Fitting an antibody to a charged surface on a NIPSNAP domain

A surface that mixes acidic, basic and nonpolar side chains poses a difficult problem for a binder, which must cover the nonpolar atoms without leaving charges stripped of both water and partners. The site considered here, on a NIPSNAP domain-containing protein from Pseudomonadota, spread such a mixture across helices, strands and loops. The structures and the effect of each mutation were inferred by computation, not measured.

The target sequence was: MLLDVRTYTARPGTLKKHLALYEEYGFDIQRKHLGEPLAYLVAESGKLNCYTHIWVYQDAADRSERRNNLQADPAWAVYLEKSANAAYLVSQENQLMTPAKFAPLK

The starting antibody Fv was: VH: QVQLVQSGAEVKKPGASVKVSCKASGYIFGIYYMEWVRQAPRQGLEWMGEIYPGSGVTRLNQKFKDRVTMTRDTSTSTVYMELSSLRSEDTAVYYCARGNFWKGFDYWGQGTLVTVSS VL: DIVMTQTPLSLSVTPGQPASISCRSSQSLVKSTGFTKLYWYLHKPGQPPQLLIYEVSRRASGVPDRFSGSGSGTDFTLKISRVEAEDVGVYYCMQLHQPPYTFGGGTKVEIK

Predicted complex (target, then binder):
Amino acid sequence: MLLDVRTYTARPGTLKKHLALYEEYGFDIQRKHLGEPLAYLVAESGKLNCYTHIWVYQDAADRSERRNNLQADPAWAVYLEKSANAAYLVSQENQLMTPAKFAPLK
Amino acid sequence: QVQLVQSGAEVKKPGASVKVSCKASGYIFGIYYMEWVRQAPRQGLEWMGEIYPGSGVTRLNQKFKDRVTMTRDTSTSTVYMELSSLRSEDTAVYYCARGNFWKGFDYWGQGTLVTVSS
Amino acid sequence: DIVMTQTPLSLSVTPGQPASISCRSSQSLVKSTGFTKLYWYLHKPGQPPQLLIYEVSRRASGVPDRFSGSGSGTDFTLKISRVEAEDVGVYYCMQLHQPPYTFGGGTKVEIK
């Protein structure tokens, strides 16, 4: 099991607009290729104007294959262009992680 | 190979509760919805609700929301559906099914017959 | 709630002959992203339901090519080009557009 923990930061005041754009144009395409996200979390305190979304794969080969299929989908390219043109996002980062042995996630 | 194995048949009296289990194997349990669908005798299929096992969040058919509880145990990859205040019209076969956005309800459990009789 | 209406209620078919099942939804099943959330299931006697067709026209793994789905918006059709004995059962359409997810009333297919 491999987790891709992704955190995206939006310009102050634009996070809600970004998530609306994503929900309308990107979420279904991502679900088609990556499956359901483990979580989609919006910051309530600390570092504001960011959200964390987590995707789960069997392994690195599974991640590579499913992400390649996503990147090849023309509808995903449409979302990426709309997101770039809107310019709500200012940064993005990820961390590839595995569950600790005692974790309840299987 | 994806498998969903349900608990055995139940006979209940009106007003009782039933708890049906569905044990999943062969896939990552936490990232697929688990759906519950029932079929009463001589009736069609009826969606009861779903649980996302990664978070435990549920969406319930409003028809059942006051009587149905869905839970999961991530350590055993098992979901549970509990239906309370049983009536004779709750006599049905209860199915769990794996849900996903793209392929829908793609794998089903074998079904659990719940009989409600006085 | 989205109402799913299937016709006919039953079919009695000579082996090797075609069968056609209609499903109509009370509202469009098309998402803003272009997905059409219409699915077909076969419930054979003594077995759980099985997925036949997803997203209107895509065959599930292991489903023979004699099964085909078509339609758009609110009107959908499942066709069996040559009915075989193993095709006996009740066919259901289902929408996955919005909760509560709903099934058609079913179409029973029998062999004459």

Numbering is sequential along each chain. Antibody residues carry HC or LC for the heavy or light chain, and unlabelled residues belong to the target. Each step was made from the current lead, initially the starting design.

The first step was LC K31S + LC Y101L. LC Lys31 had formed a salt bridge with Asp28, whereas LC Tyr101 had no steady contact. Carrying these mutations, the antibody was predicted to be a far weaker binder than the current lead. It could not be placed reliably on the target. Losing the charge pair may have contributed, but so may an indirect effect of replacing the tyrosine.

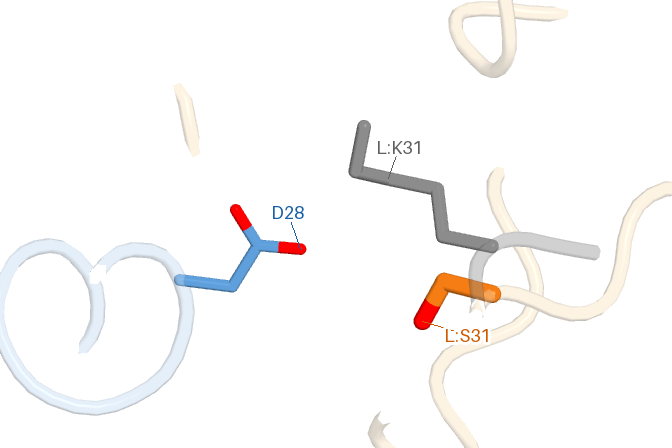
LC K31S is shown beside Asp28, with the old side chain gray, the new one orange and the target blue. The close-ups each come from a single predicted structure, whose polar contacts are dashed; a bond that most other predictions lack is treated as absent in the text.

HC F101Y + HC W102F altered two neighboring rings in the third heavy-chain loop. HC Phe101 had rested on Asp28 and Arg31, and HC Trp102 on Lys32. When evaluated, the pair hurt predicted binding severely, leaving no dependable pose. Rings can cover the carbon stems of charged side chains, and adding a hydroxyl to one while shrinking the other may have spoiled that fit.

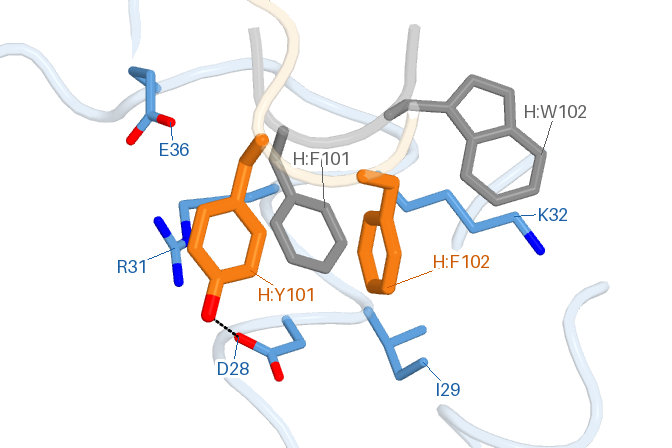
HC F101Y + HC W102F is shown with Asp28, Ile29, Arg31, Lys32 and Glu36.

HC I31N + HC F101Y combined the same tyrosine with a change to the isoleucine that lay against Leu38 and Val56. In simulations of the complex, this variant bound far less favorably than the current lead. Its position was uncertain. A short amide would plausibly cover those nonpolar strand residues poorly, although the two effects could not be separated.

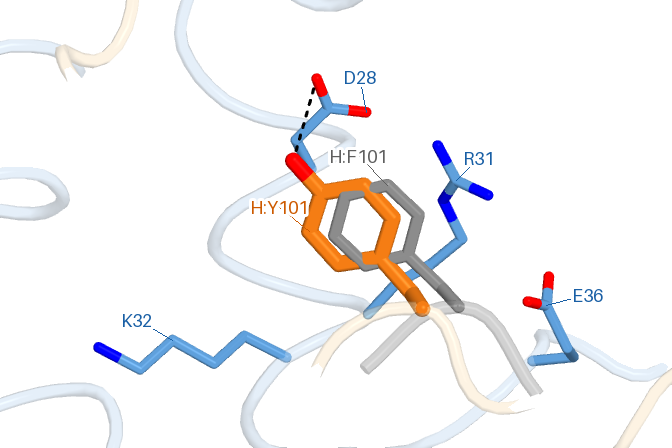
HC F101Y is shown with Asp28, Arg31, Lys32 and Glu36.

HC F101K + LC T33H replaced the ring over Asp28 and Arg31, along with a threonine that touched Tyr25 and hydrogen-bonded to Asp28. The pair appeared to impair modelled binding greatly. No clear arrangement emerged, perhaps because a flexible lysine could not supply the ring's broad face.

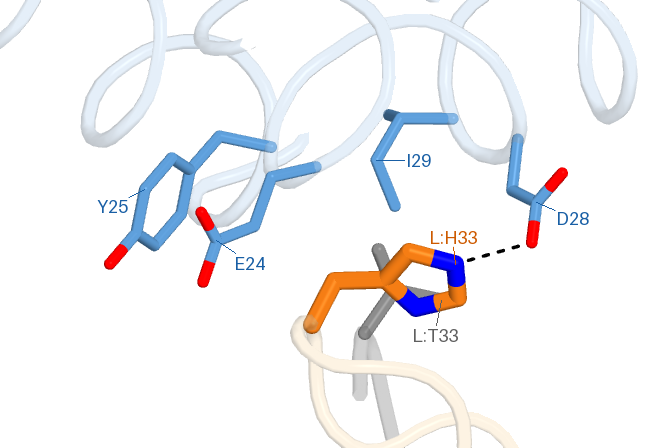
LC T33H is shown with Glu24, Tyr25, Asp28 and Ile29.

HC I28T + HC F101W enlarged that ring and removed an isoleucine lying along Val56, Tyr57 and Gln58. With both, the antibody was expected to bind more weakly than the current lead. It adopted a different pose, in which HC Thr28 hydrogen-bonded to Glu24 and touched Tyr25 while HC Trp101 lay on Lys32. These contacts apparently did not repay the loss of the original packing.

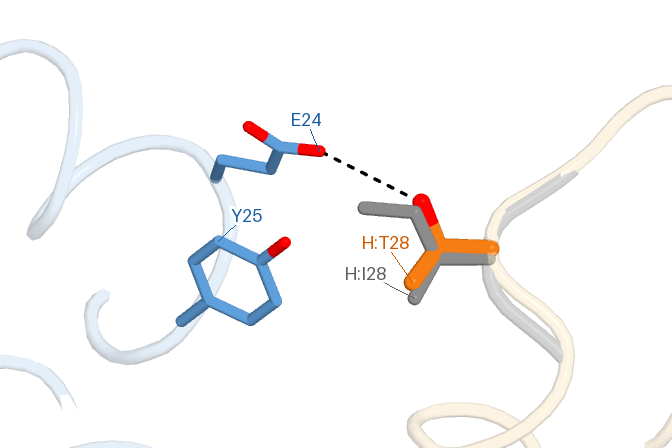
HC I28T is shown with Glu24 and Tyr25, the old binder superimposed on the new pose.

HC W102R + LC F35H changed two rings that met Lys32, of which LC Phe35 also covered Asp28 and Ile29. On evaluation, the mutations hurt computed binding badly, and the antibody found no settled position. An arginine beside Lys32 could have introduced repulsion, while histidine offered less nonpolar surface to Ile29.

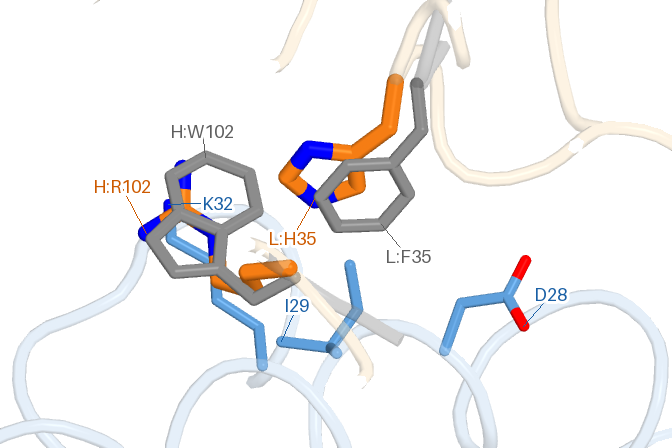
HC W102R + LC F35H is shown with Asp28, Ile29 and Lys32, the variant superimposed on the earlier pose.

Next came HC Y52V + LC F35D. Besides the ring over Ile29, this removed a tyrosine that leaned on Glu36 and hydrogen-bonded to the Pro37 backbone. The simulated variant bound far less favorably than the current lead. No reliable contacts could be assigned, but valine cannot make that hydrogen bond, and aspartate would probably have been repelled by Asp28.

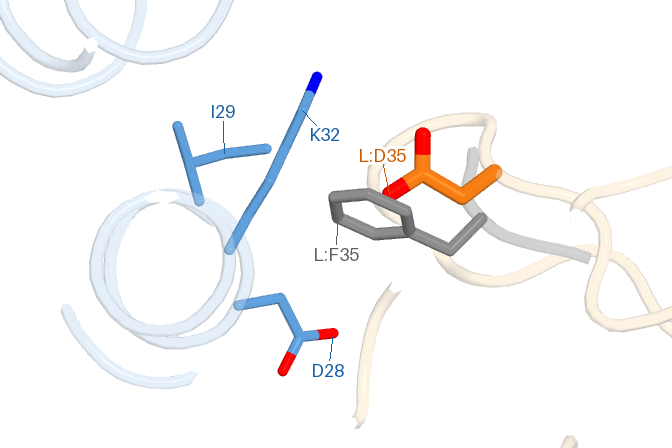
LC F35D is shown with Asp28, Ile29 and Lys32.

HC I31Q + HC F101Y returned to the isoleucine on Leu38 and Val56 and the ring on Asp28 and Arg31. The combination appeared to weaken predicted binding sharply, and its pose was unresolved. The longer amide thus repeated the result with asparagine, though the shared tyrosine left the cause ambiguous.

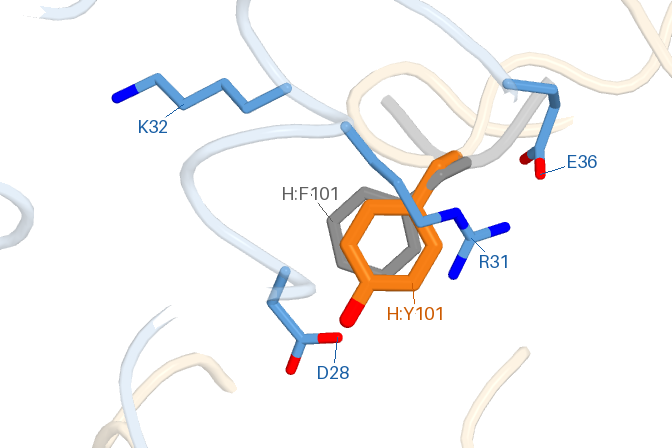
HC F101Y is drawn among Asp28, Arg31, Lys32 and Glu36.

LC T33G + LC F35R removed the threonine's hydrogen bond to Asp28 and the adjacent ring on Asp28, Ile29 and Lys32. So altered, the antibody was predicted to be a much weaker binder than the current lead. Its placement was doubtful. Arginine may have been ill suited to a position between a nonpolar side chain and a lysine.

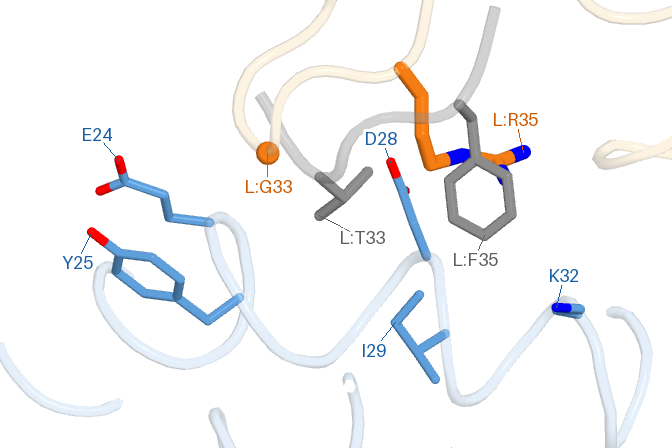
LC T33G + LC F35R is shown with Glu24, Tyr25, Asp28, Ile29 and Lys32.

HC Y52K + LC F35R paired that arginine with a lysine in place of the tyrosine at Glu36 and Pro37. Evaluation showed a large loss of predicted binding, with no trustworthy pose. Lysine could in principle complement Glu36, so suspicion fell more on the recurring arginine, although neither was tested alone.

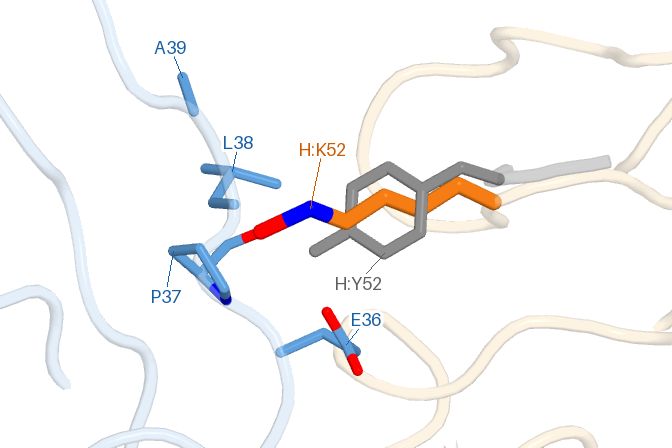
HC Y52K is shown with Glu36, Pro37, Leu38 and Ala39.

HC F101K + LC T33R put positive charges at two positions that had contacted Asp28. In the modelled complex, the variant bound far less favorably than the current lead. No definite binding geometry resulted. Any attraction to Asp28 seemingly failed to make up for the missing ring, and the nearby Arg31 and Lys32 may have opposed the added charge.

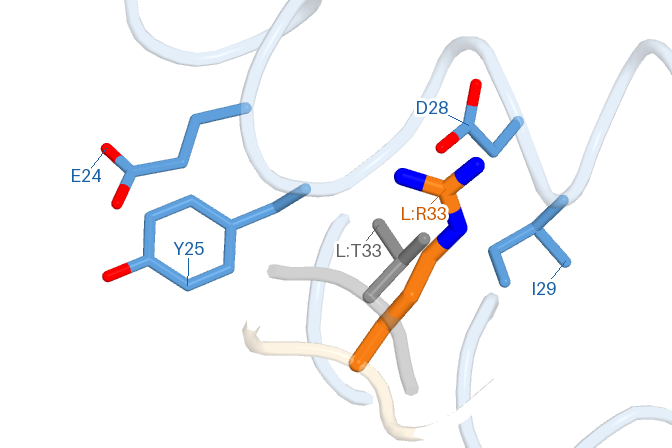
LC T33R is shown with Glu24, Tyr25, Asp28 and Ile29, the variant superimposed on the earlier pose.

HC G30V + HC Y33F changed a glycine with no steady contact and a tyrosine resting on Glu36. The pair appeared to improve predicted binding greatly, and the variant became the current lead. HC Val30 reached Leu38 and Leu105, while HC Phe33 stayed against Glu36. The Glu36 backbone also gained hydrogen bonds with the HC Ile31 backbone and with HC Tyr52. Covering two leucines with valine was a likely source of the gain, though removing the hydroxyl may also have helped the loop settle.

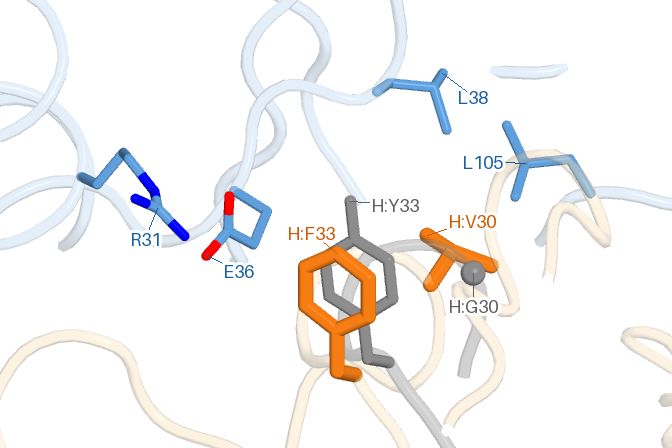
HC G30V + HC Y33F is shown with Arg31, Glu36, Leu38 and Leu105.

On this background, HC Y27V + LC T33V replaced a tyrosine that grazed Gln58 and the threonine bonded to Asp28. Carrying them, the antibody was expected to be a weaker binder than the current lead. HC Val27 made no lasting contact, and LC Val33 lay on Glu24 and Tyr25. Hydrogen bonds from HC Tyr52 to the Glu36 backbone and from LC Ser32 to the Glu24 backbone disappeared, and LC Arg58 approached the like-charged Lys32. The cost may have come from these scattered shifts more than from any single bond.

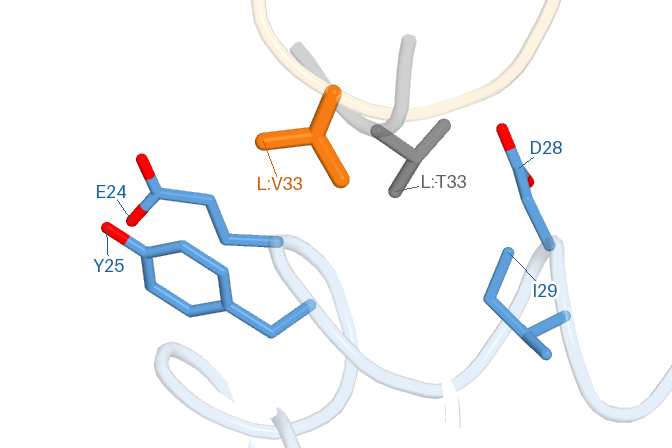
LC T33V is shown with Glu24, Tyr25, Asp28 and Ile29.

HC F101D + LC F35Y altered both phenylalanines on the helix, which between them covered Asp28, Ile29, Arg31 and Lys32. When evaluated, the pair hurt computed binding severely and gave no credible pose. A carboxylate beside Asp28 was a plausible cause, although the new hydroxyl could not be cleared of blame.

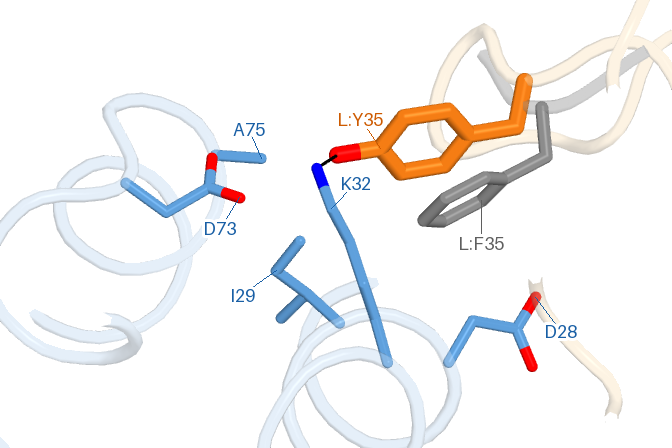
LC F35Y is shown with Asp28, Ile29, Lys32, Asp73 and Ala75.

HC F101Y + LC F35M changed the same two helix contacts. In simulations, this variant bound about as favorably as the current lead, which was retained. HC Tyr101 lay on Asp28 and Arg31 and hydrogen-bonded to Asp28, while LC Met35 touched only Lys32. LC Lys31 lost its salt bridge, and HC Tyr52 its bond to the Glu36 backbone. Gains and losses perhaps balanced. Tyrosine was therefore tolerable here, suggesting that its earlier results depended on the partner mutations or the older background.

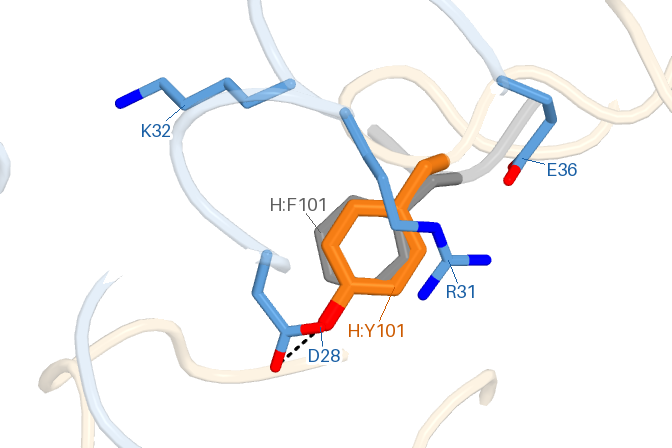
HC F101Y is shown beside Asp28, Arg31, Lys32 and Glu36.

HC Y52K + LC H97L replaced the tyrosine bonded to the Glu36 and Pro37 backbone, and a histidine without steady target contact. The mutations appeared to improve modelled binding, and both were carried forward. HC Lys52 formed a salt bridge with Glu36 and kept a hydrogen bond to Pro37. LC Leu97 stayed off the target, and LC Ser32 lost its bond to Glu24. The charge pair was the most visible explanation, though an indirect contribution from the leucine remained possible. The result also strengthened the earlier suspicion of LC F35R.

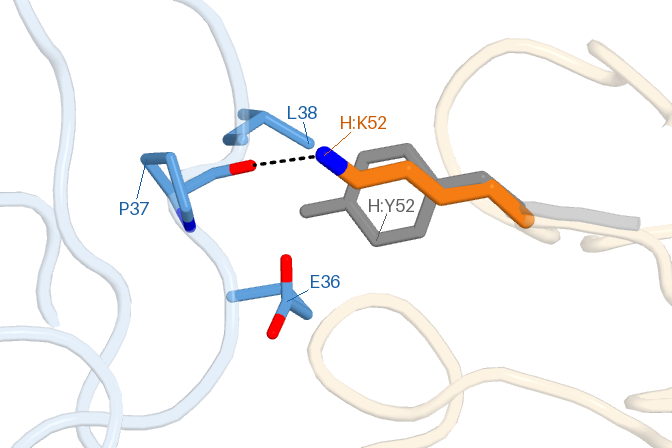
HC Y52K is shown with Glu36, Pro37 and Leu38.

HC I31R + LC T33K replaced the isoleucine, which now touched Val56 and shared a backbone hydrogen bond with Glu36, and the threonine at Tyr25 and Asp28. With this pair, the antibody was predicted to be a stronger binder than the current lead, and it took that place. HC Arg31 kept the backbone bond, lay along Leu34, Gly35 and Arg66, hydrogen-bonded to the Val56 backbone and formed a salt bridge with Asp62. LC Lys33 had no steady contact, and packing was lost between HC Lys52 and Glu36 and between HC Phe101 and Lys32. Like charges also drew close: HC Arg31 to Arg66, LC Lys31 to the target's Arg31, and LC Arg58 to Lys32. The new arginine's reach probably outweighed these costs, although it was not tested alone.

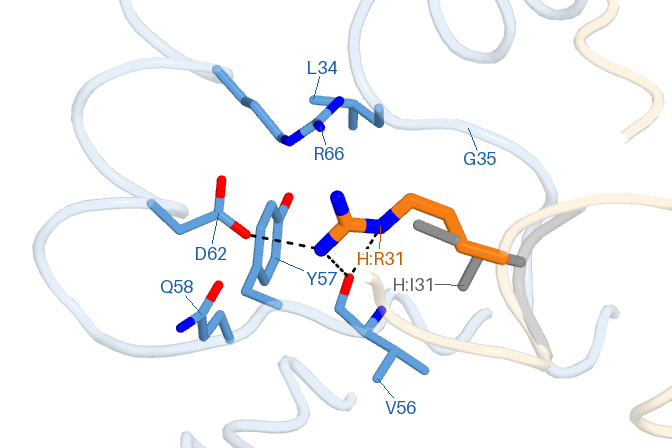
HC I31R is shown with Leu34, Gly35, Val56, Asp62 and Arg66.

This variant was the best overall, with predicted binding far better than that of the start. It carried HC G30V + HC I31R + HC Y33F + HC Y52K + LC T33K + LC H97L.

Its sequence was: VH: QVQLVQSGAEVKKPGASVKVSCKASGYIFVRYFMEWVRQAPRQGLEWMGEIKPGSGVTRLNQKFKDRVTMTRDTSTSTVYMELSSLRSEDTAVYYCARGNFWKGFDYWGQGTLVTVSS VL: DIVMTQTPLSLSVTPGQPASISCRSSQSLVKSKGFTKLYWYLHKPGQPPQLLIYEVSRRASGVPDRFSGSGSGTDFTLKISRVEAEDVGVYYCMQLLQPPYTFGGGTKVEIK

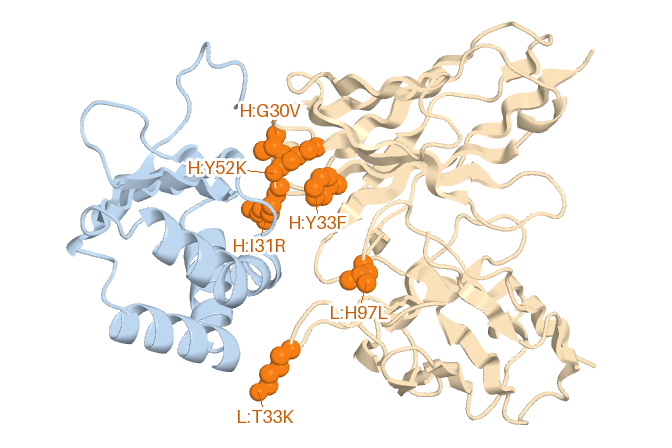
The whole complex is shown with the target pale blue, the antibody pale orange and side chains that differ from the start as orange spheres.

The predictions favored a first heavy-chain loop that covered the target's nonpolar residues and engaged its backbone. This meant aliphatic side chains at HC 28, against Val56 to Gln58, and at HC 30, against Leu38 and Leu105. It also meant a long, basic hydrogen-bond donor at HC 31 reaching Asp62, and a ring at HC 33 over Glu36. Lysine suited HC 52, although it was not among the main contacts of the final complex.

On the helix from Asp28 to Lys32, the predictions favored large, uncharged side chains: HC Phe101, HC Trp102 and LC Phe35, with LC Lys31 pairing with Asp28. Tyrosine at HC 101 together with methionine at LC 35 was tolerated, and the hydrogen bond from LC 33 could be given up. Because mutations always came in pairs, these preferences remained inferences. The clearest thing to avoid was a charged replacement for any of the three rings, since every variant carrying one was predicted to bind far worse, however charged the helix itself was.